# A minibinder on the surface of a Macrococcus HIT family protein

The binder covered a mixed surface on its target, a HIT family protein from Macrococcus: an acidic loop, hydrophobic side chains on neighbouring strands, and a short polar stretch of helix.

Target sequence: MCIFCDEIKPNQIIYETHHFKVVFDINPEQEGHILLISKKHYLNYLELPDEVVLDLIQLERKLIQILESDMNIFGISLIRNNGRVMDDGTHFHEHIIPRYESDGFWDEDPTNMVAFDFERFIALLNS

Starting binder, 71 residues: HKRPMTEREAYKAVVALNSGLGLRQIGVLSAEQLREVVEHAREKMRDHELTPEQREAIEAAIDDAEAELRK

Folding the sequences together gives this model.
């Protein structure tokens, strides 16, 4: 069961592109927290065809122009939760979150620290 | 086994209620959807220990949402 396939009501959709629906998040991090939800049920960013990726990038740029330039919002975080951090029961979506000076967005209680293998990452990136 | 509600959790509860109210007022949420937002907030309040300040803020936001639902 995917809530984005089955449970988005027409009144929630504030804008559409060929490949995406735009809705407000009902559990927002900030007022104005927007979701860009793919119309097709993709489960990972890697599954998006180039045409869909281009549509997404164009939509992101449209929203940034409106929020930053036209509405004078302090800043925007664009977040794609990919892999196991994407919520169960959903499909591909991107968060567009209005940000404000000193809003504490990055101030989280640490719960799990995992060391990163910088050397291996750099080697793989350059192979 | 109630734990204290964090300041971030309390902030988000108020944001969700205020956002739901605003979206209902412009027709982007239905009344039923706003009722669900309110019920979720009430569930969080039952499941956590709240400071008086946290309770007051969340209850004020609930009151505003419920006032909209009575229209």
């Amino acid at each position: 069961m995917c809530i984005f396939c089955d449970e988005i009501k027409p009144n929630q959709i504030i804008y559409e592109t060929h490949h995406f629906k735009v809705v407000f998040d009902i559990n927002p991090e900030q007022e104005g927290h927007i979701l860009l939800i793919s119309k097709k049920h993709y489960l990972n960013y890697l599954e998006l065809p180039d045409e869909v990726v281009l549509d997404l990038i164009q939509l992101e740029r449209k929203l940034i122009q409106i929020l930053e330039s036209d509405m004078n919002i302090f800043g925007i975080s664009l977040i794609r939760n990919n892999g196991r951090v994407m919520d169960d029961g959903t499909h591909f979506h991107e968060h567009i979150i209005p940000r404000y000076e000193s809003d504490g967005f990055w101030d989280e209680d640490p719960t799990n620290m995992v060391a990163f293998d910088f050397e291996r990452f750099i080697a793989l990136l350059n192979s | 086994h109630k734990r204290p509600m964090t300041e971030r959790e309390a902030y988000k509860a108020v944001v969700a209620l205020n956002s739901g109210l605003g979206l209902r007022q412009i027709g982007v949420l239905s009344a039923e959807q706003l009722r669900e937002v309110v019920e979720h907030a009430r569930e969080k309040m039952r499941d956590h220990e709240l400071t008086p300040e946290q309770r007051e803020a969340i209850e004020a936001a609930i009151d505003d949402a419920e006032a909209e639902l009575r229209k």

All structures and outcomes here were computed, and none was confirmed by experiment.

At the start, the binder's helix 1 lay along the target's P28–E31 loop and reached its F24. The binder's following loop and helix 2 met the target's N11, Q12 and I14. Each variant edited the running best binder and was compared with it.

## Helix 1 and the acidic loop

We began with K12E, which came out behind in the prediction. The binder's lysine had formed a salt bridge with the target's E29. Glutamate probably turned that attraction into repulsion, and the variant could not be placed reliably.

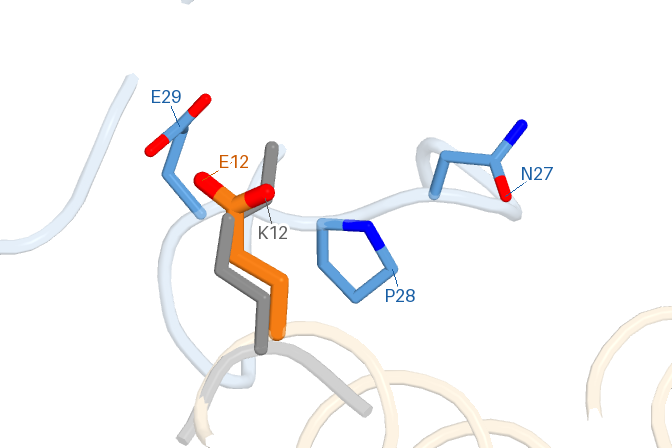
K12E beside the target's N27, P28 and E29, with the old side chain gray, the new one orange and target residues blue. These views use one predicted model apiece and draw its polar contacts as dashes; some don't hold up in repeat predictions, and the text doesn't count them.

With V15Y+S19D+L23M+V28T, predicted affinity fell sharply, and the placement became uncertain. The binder's V15 had rested against the target's P28, Q30 and E31, where tyrosine may have been too large. Aspartate also brought negative charge near the target's E31, but no edit could be blamed individually.

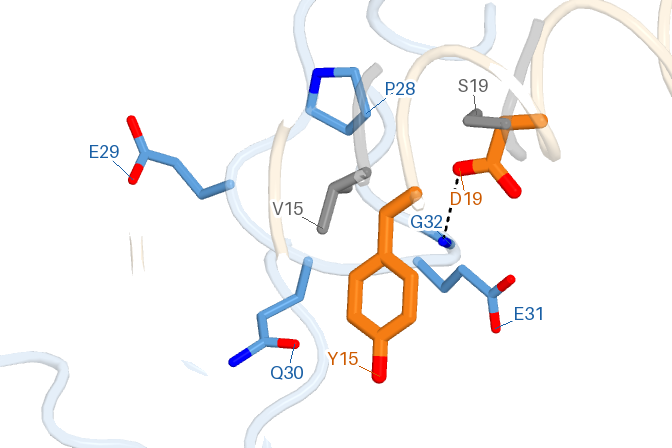
V15Y and S19D near the target's P28–G32.

L23D alone was predicted to be severely damaging. The binder's leucine had lain against the target's F24, and without it no dependable complex emerged. A carboxylate is costly to bury and was presumably a poor partner for that nonpolar ring.

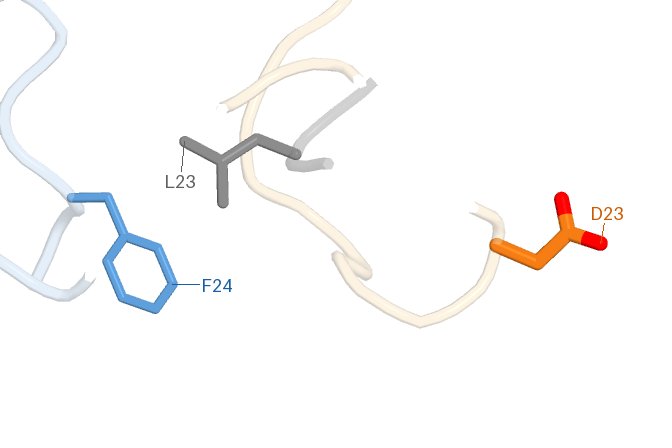
L23D and the target's F24, with the variant laid onto the earlier pose.

Next, R8K+Y11E+L23F+K44L came out far behind in the prediction. The binder's R8 had paired with the target's E29, and its Y11 had hydrogen-bonded to the target's Q30. Lysine kept the charge, but glutamate added an acid near an acidic loop. With no trustworthy structure, the cause remained open.

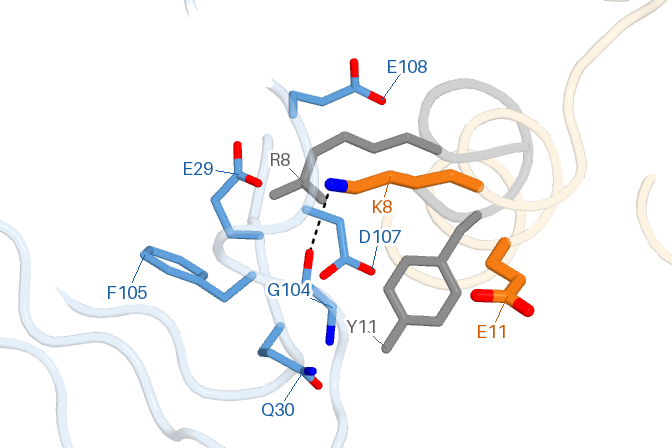
R8K and Y11E near the target's E29, Q30, G104, F105, D107 and E108.

Y11R+V15A+A16V+H40E left predicted affinity about level. Arginine traded tyrosine's bond to the target's Q30 for one to its D103 backbone. Alanine touched only the target's Q30, valine reached its N27 as well as P28, and glutamate made no lasting contact. Elsewhere, the binder's N18 bonded to the target's E31, while its V28 lost the target's I14 and its Q33 lost the target's Q12. Gains and losses may have cancelled, and the starting design remained the running best.

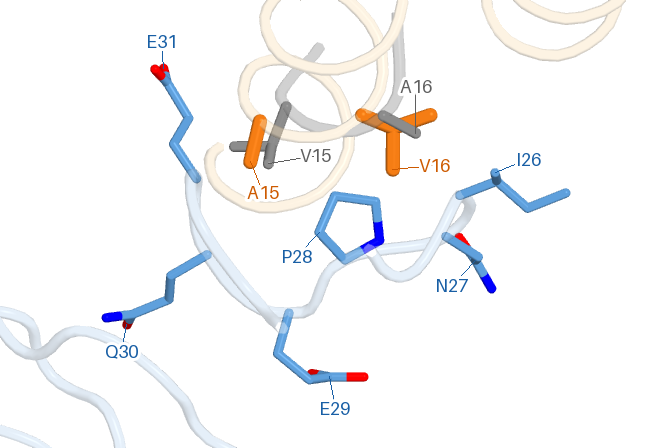
V15A and A16V along the target's I26–E31.

## Helix 2, helix 1 and the loop between them

Q33Y was predicted to be damaging. In helix 2, the binder's glutamine had touched and hydrogen-bonded to the target's Q12. A rigid aromatic ring perhaps fitted this polar site badly, though the modelled arrangement was too uncertain to tell.

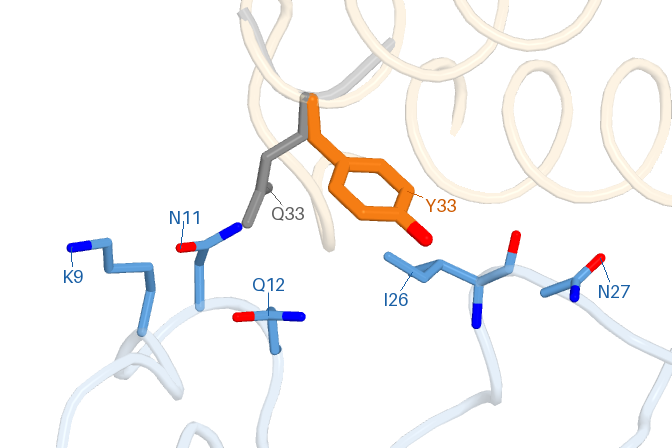
Q33Y near the target's K9, N11, Q12, I26 and N27, laid onto the earlier pose.

Q33L also came out behind in the prediction. Leucine found no steady partner, and the binder's V28 lost its backbone hydrogen bond to the target's N11. Both replacements suggested that a flexible, polar amide suited this corner.

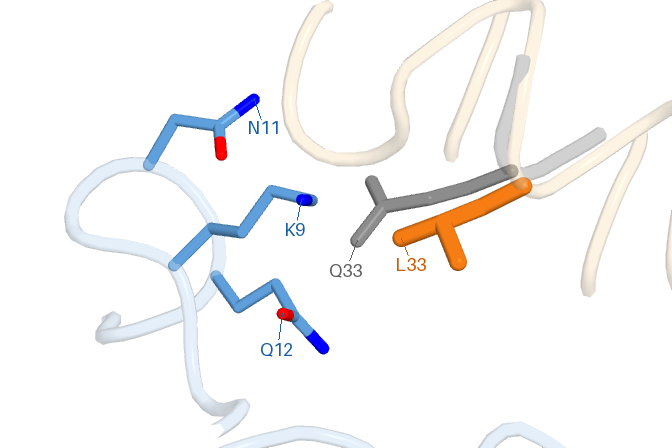
Q33L beside the target's K9, N11 and Q12.

On its own, A16V was predicted to be tolerated, without improving on the running best. Valine again added the target's N27 to its P28 contact, and the binder's V28 and Q33 again lost the target's I14 and Q12, respectively. Extra contact here seemed to cost contact elsewhere.

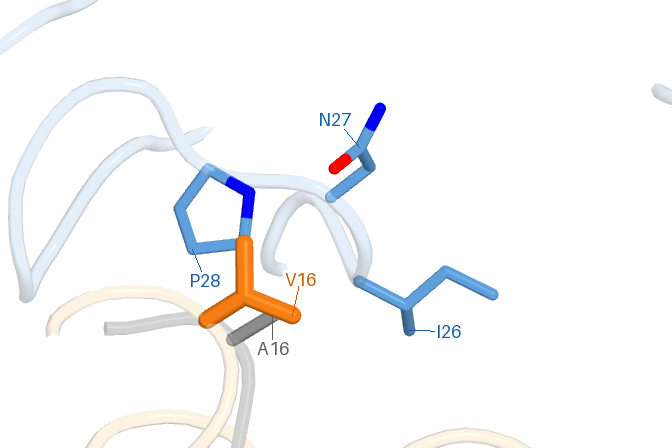
A16V beside the target's I26, N27 and P28.

For R8N+A16D+N18A+L29F, predicted affinity fell steeply, and no credible placement was found. Asparagine could not reproduce the binder's R8 salt bridge to the target's E29, and aspartate put charge where alanine had met the target's P28. Either could have contributed, as could the edits to the binder's N18 and L29, which had only grazed the target.

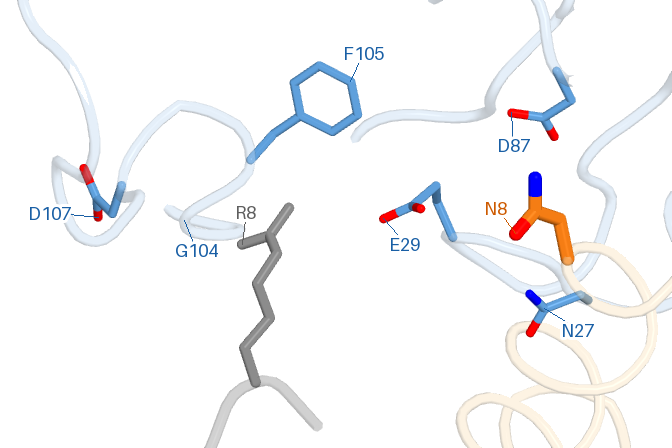
R8N near the target's N27, E29, D87, G104, F105 and D107, laid onto the earlier pose.

Y11M made little difference to the prediction and was not kept. Methionine gave up the binder's hydrogen bond and contact with the target's Q30 and gained nothing lasting. That interaction apparently contributed little in the starting design.

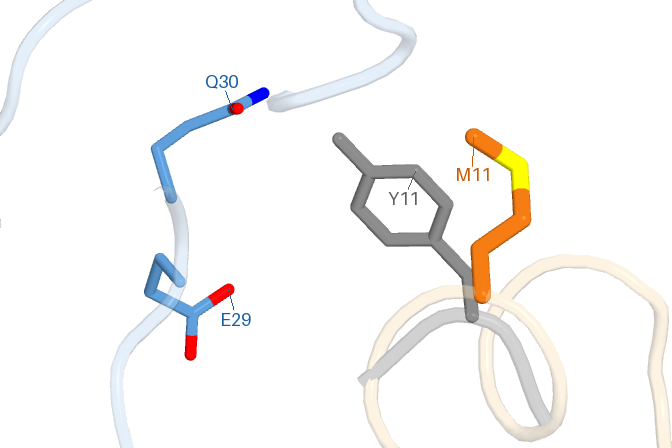
Y11M near the target's E29 and Q30.

Predicted affinity fell with V28E. In the binder's loop, valine had nestled against the target's Q12 and I14 while its backbone bonded to the target's N11. Charge probably sat poorly beside isoleucine, and the binder's position became doubtful.

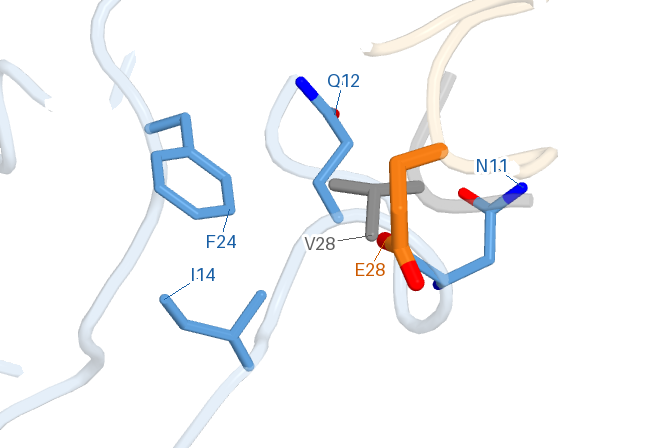
V28E among the target's N11, Q12, I14 and F24.

T6S+R8E+Y11A+V15K was predicted to be heavily damaging and gave no reliable complex. It reversed the binder's charge facing the target's E29, removed the ring beside the target's Q30, and put lysine in valine's place by the target's P28. Repulsion was one plausible cause, but it was not isolated.

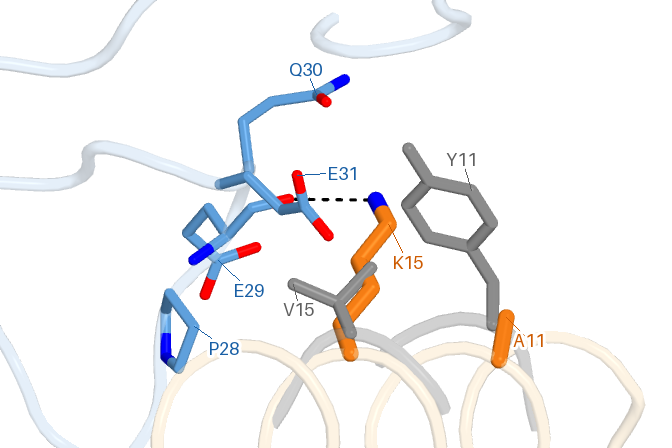
V15K and Y11A along the target's P28–E31.

S30L came out far behind in the prediction. The binder's serine had only brushed the target's N11, so its contacts did not explain such a loss, or the uncertain placement. Small hydroxyl side chains often cap the start of a helix, and leucine may have disturbed the binder's own shape.

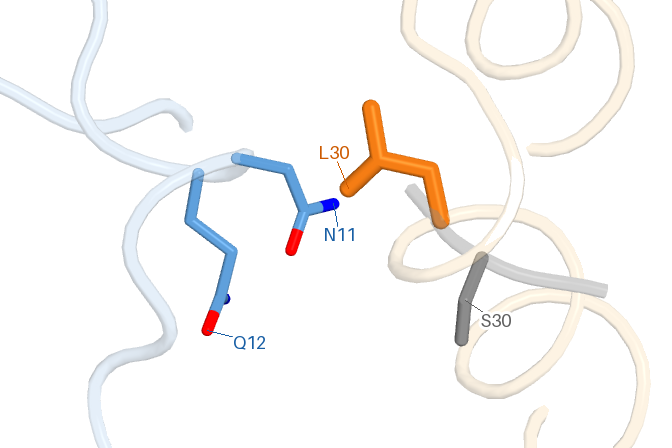
S30L near the target's N11 and Q12, laid onto the earlier pose.

## Along the length of helix 1

E7Q came out ahead in the prediction and became the running best. Neither side chain made steady contact with the target, so contacts offered no explanation. Removing negative charge near an acidic surface may have helped at a distance.

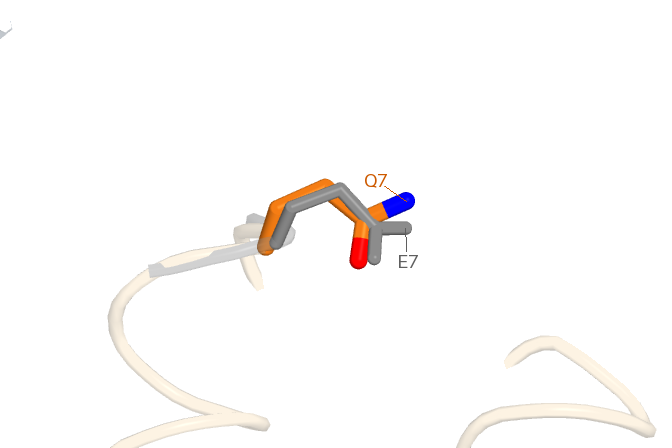
E7Q, with no target residue close enough to be drawn.

Predicted affinity rose with N18R+G22K+S30T+E43Q, and all four edits were carried forward. Where asparagine had skimmed the target's E31, arginine lay against its M113. Lysine replaced a glycine that had no lasting contact, forming a salt bridge with the target's E31 and leaning on its F118. Threonine, like serine, only grazed the target's N11, and position 43 stayed out of contact.

The binder's Q7 now also met the target's D109, while its R8 reached the target's P110 and D107 backbone. Long basic side chains plausibly suited this mix of acidic and hydrophobic groups, though no single edit could take the credit.

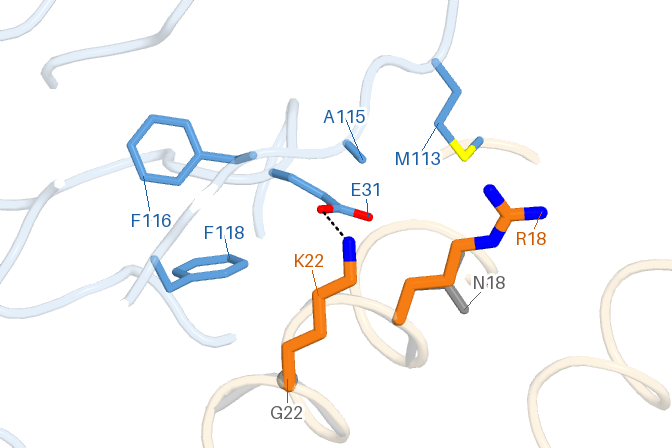
G22K and N18R near the target's E31, M113, A115, F116 and F118, with the old binder laid onto the new pose.

V14F came out behind in the prediction. The binder's valine had by now settled against the target's M113. Phenylalanine lost that contact, and the binder's Y11 lost a hydrogen bond to the target's T111 backbone. The ring was probably too bulky for the space.

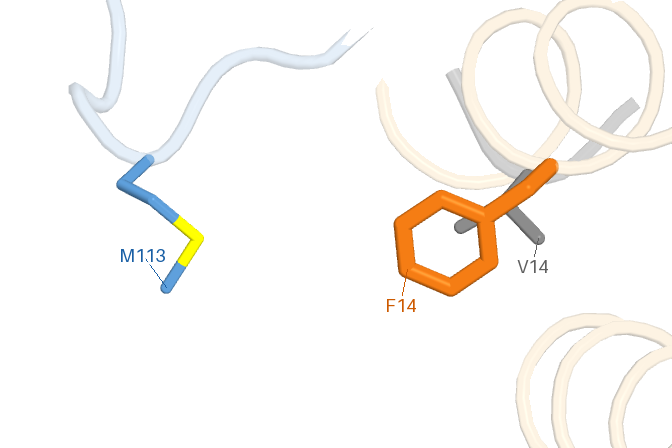
V14F near the target's M113.

Y11W was predicted to be advantageous and joined the running best. The binder's tyrosine had been touching the target's Q30, P110, T111 and M113, with hydrogen bonds to Q30 and the T111 backbone. Tryptophan bonded instead to the target's E29 backbone and spread across its P110, T111, N112 and M113. The broader ring seemed to suit this second loop, which the starting tyrosine had not engaged.

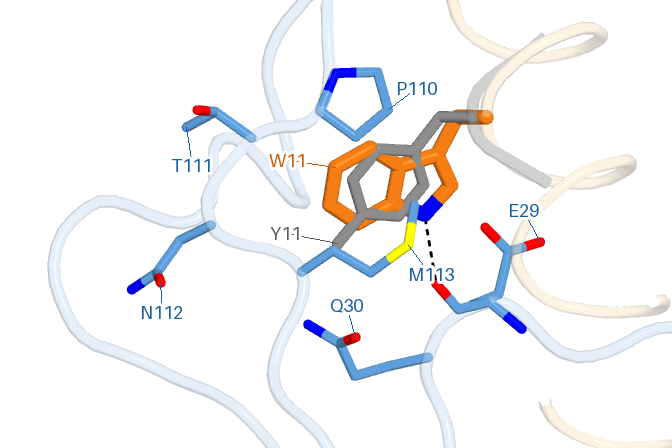
Y11W between the target's E29, Q30 and P110–M113.

## Both helices across the interface

H40R was neutral in the prediction and was not adopted. In the binder's helix 2, histidine had made no lasting contact, and arginine merely skimmed the target's N27. This position appeared peripheral.

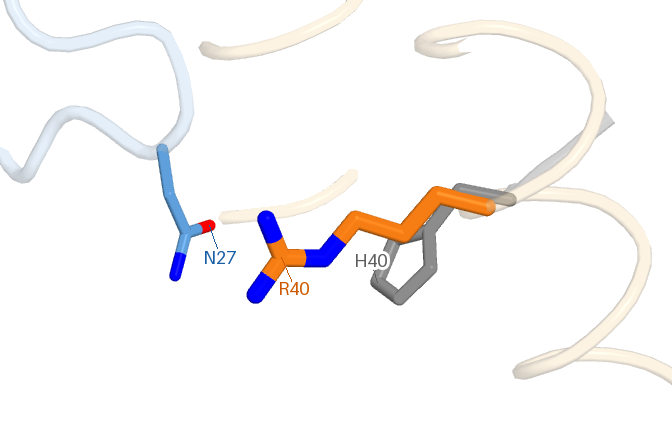
H40R near the target's N27.

With W11A+R18Q+L29A+Q33A, predicted affinity fell sharply. Position 11 lost its hold on the target's E29 and P110–M113, position 18 left the target's M113, and position 33 lost its hydrogen bonds to the target's N11 and Q12. Position 29 remained marginal. The binder shifted: its Q7 left the target's D109, and its R8 exchanged bonds to the target's F105 and D107 backbone for a salt bridge with E108. Removing several supports together probably caused the loss, but their shares could not be separated.

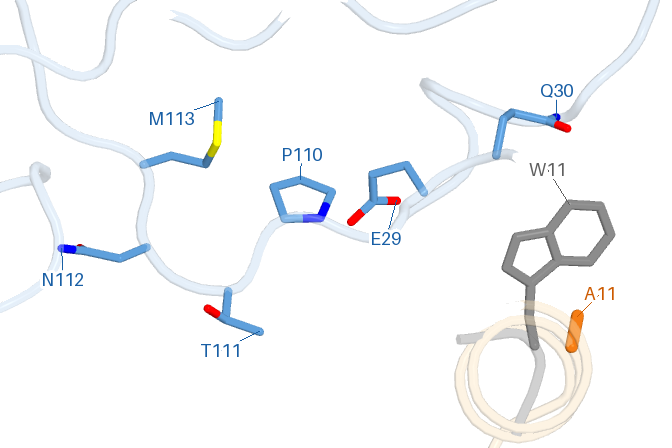
W11A near the target's E29, Q30 and P110–M113.

## The whole interface

The best design carried E7Q+Y11W+N18R+G22K+S30T+E43Q. It came out far ahead of the start in the prediction, with a confidently modelled interface.

Final binder: HKRPMTQREAWKAVVALRSGLKLRQIGVLTAEQLREVVEHARQKMRDHELTPEQREAIEAAIDDAEAELRK

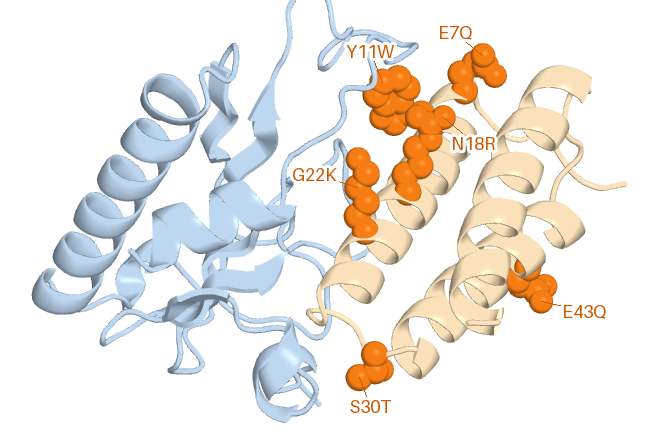
The final complex, with the target pale blue, the binder pale orange and side chains that differ from the start as orange spheres.

What did this target want? The predictions favored positive charge facing its acidic loop, with the binder's R8 and K12 at the target's E29 and its K22 at the target's E31. They favored a broad aromatic at binder position 11 against the target's P110–M113, with compact V14 and V15 and a long R18 around that methionine. Binder positions 8, 15, 18 and 22 were edited only in combinations, so those preferences were less certain.

Farther along, the predictions favored hydrophobic side chains: the binder's L23 against the target's F24 and F118, and its V28 against the target's I14. The binder's I26, never edited, met the target's F118 and E119. Beside the target's N11 and Q12, the binder did best with glutamine at 33 and serine or threonine at 30.

In the binder, the predictions argued against acids at 7, 12, 23 and 28, a bulky ring at 14, leucine at 30, and leucine or tyrosine at 33.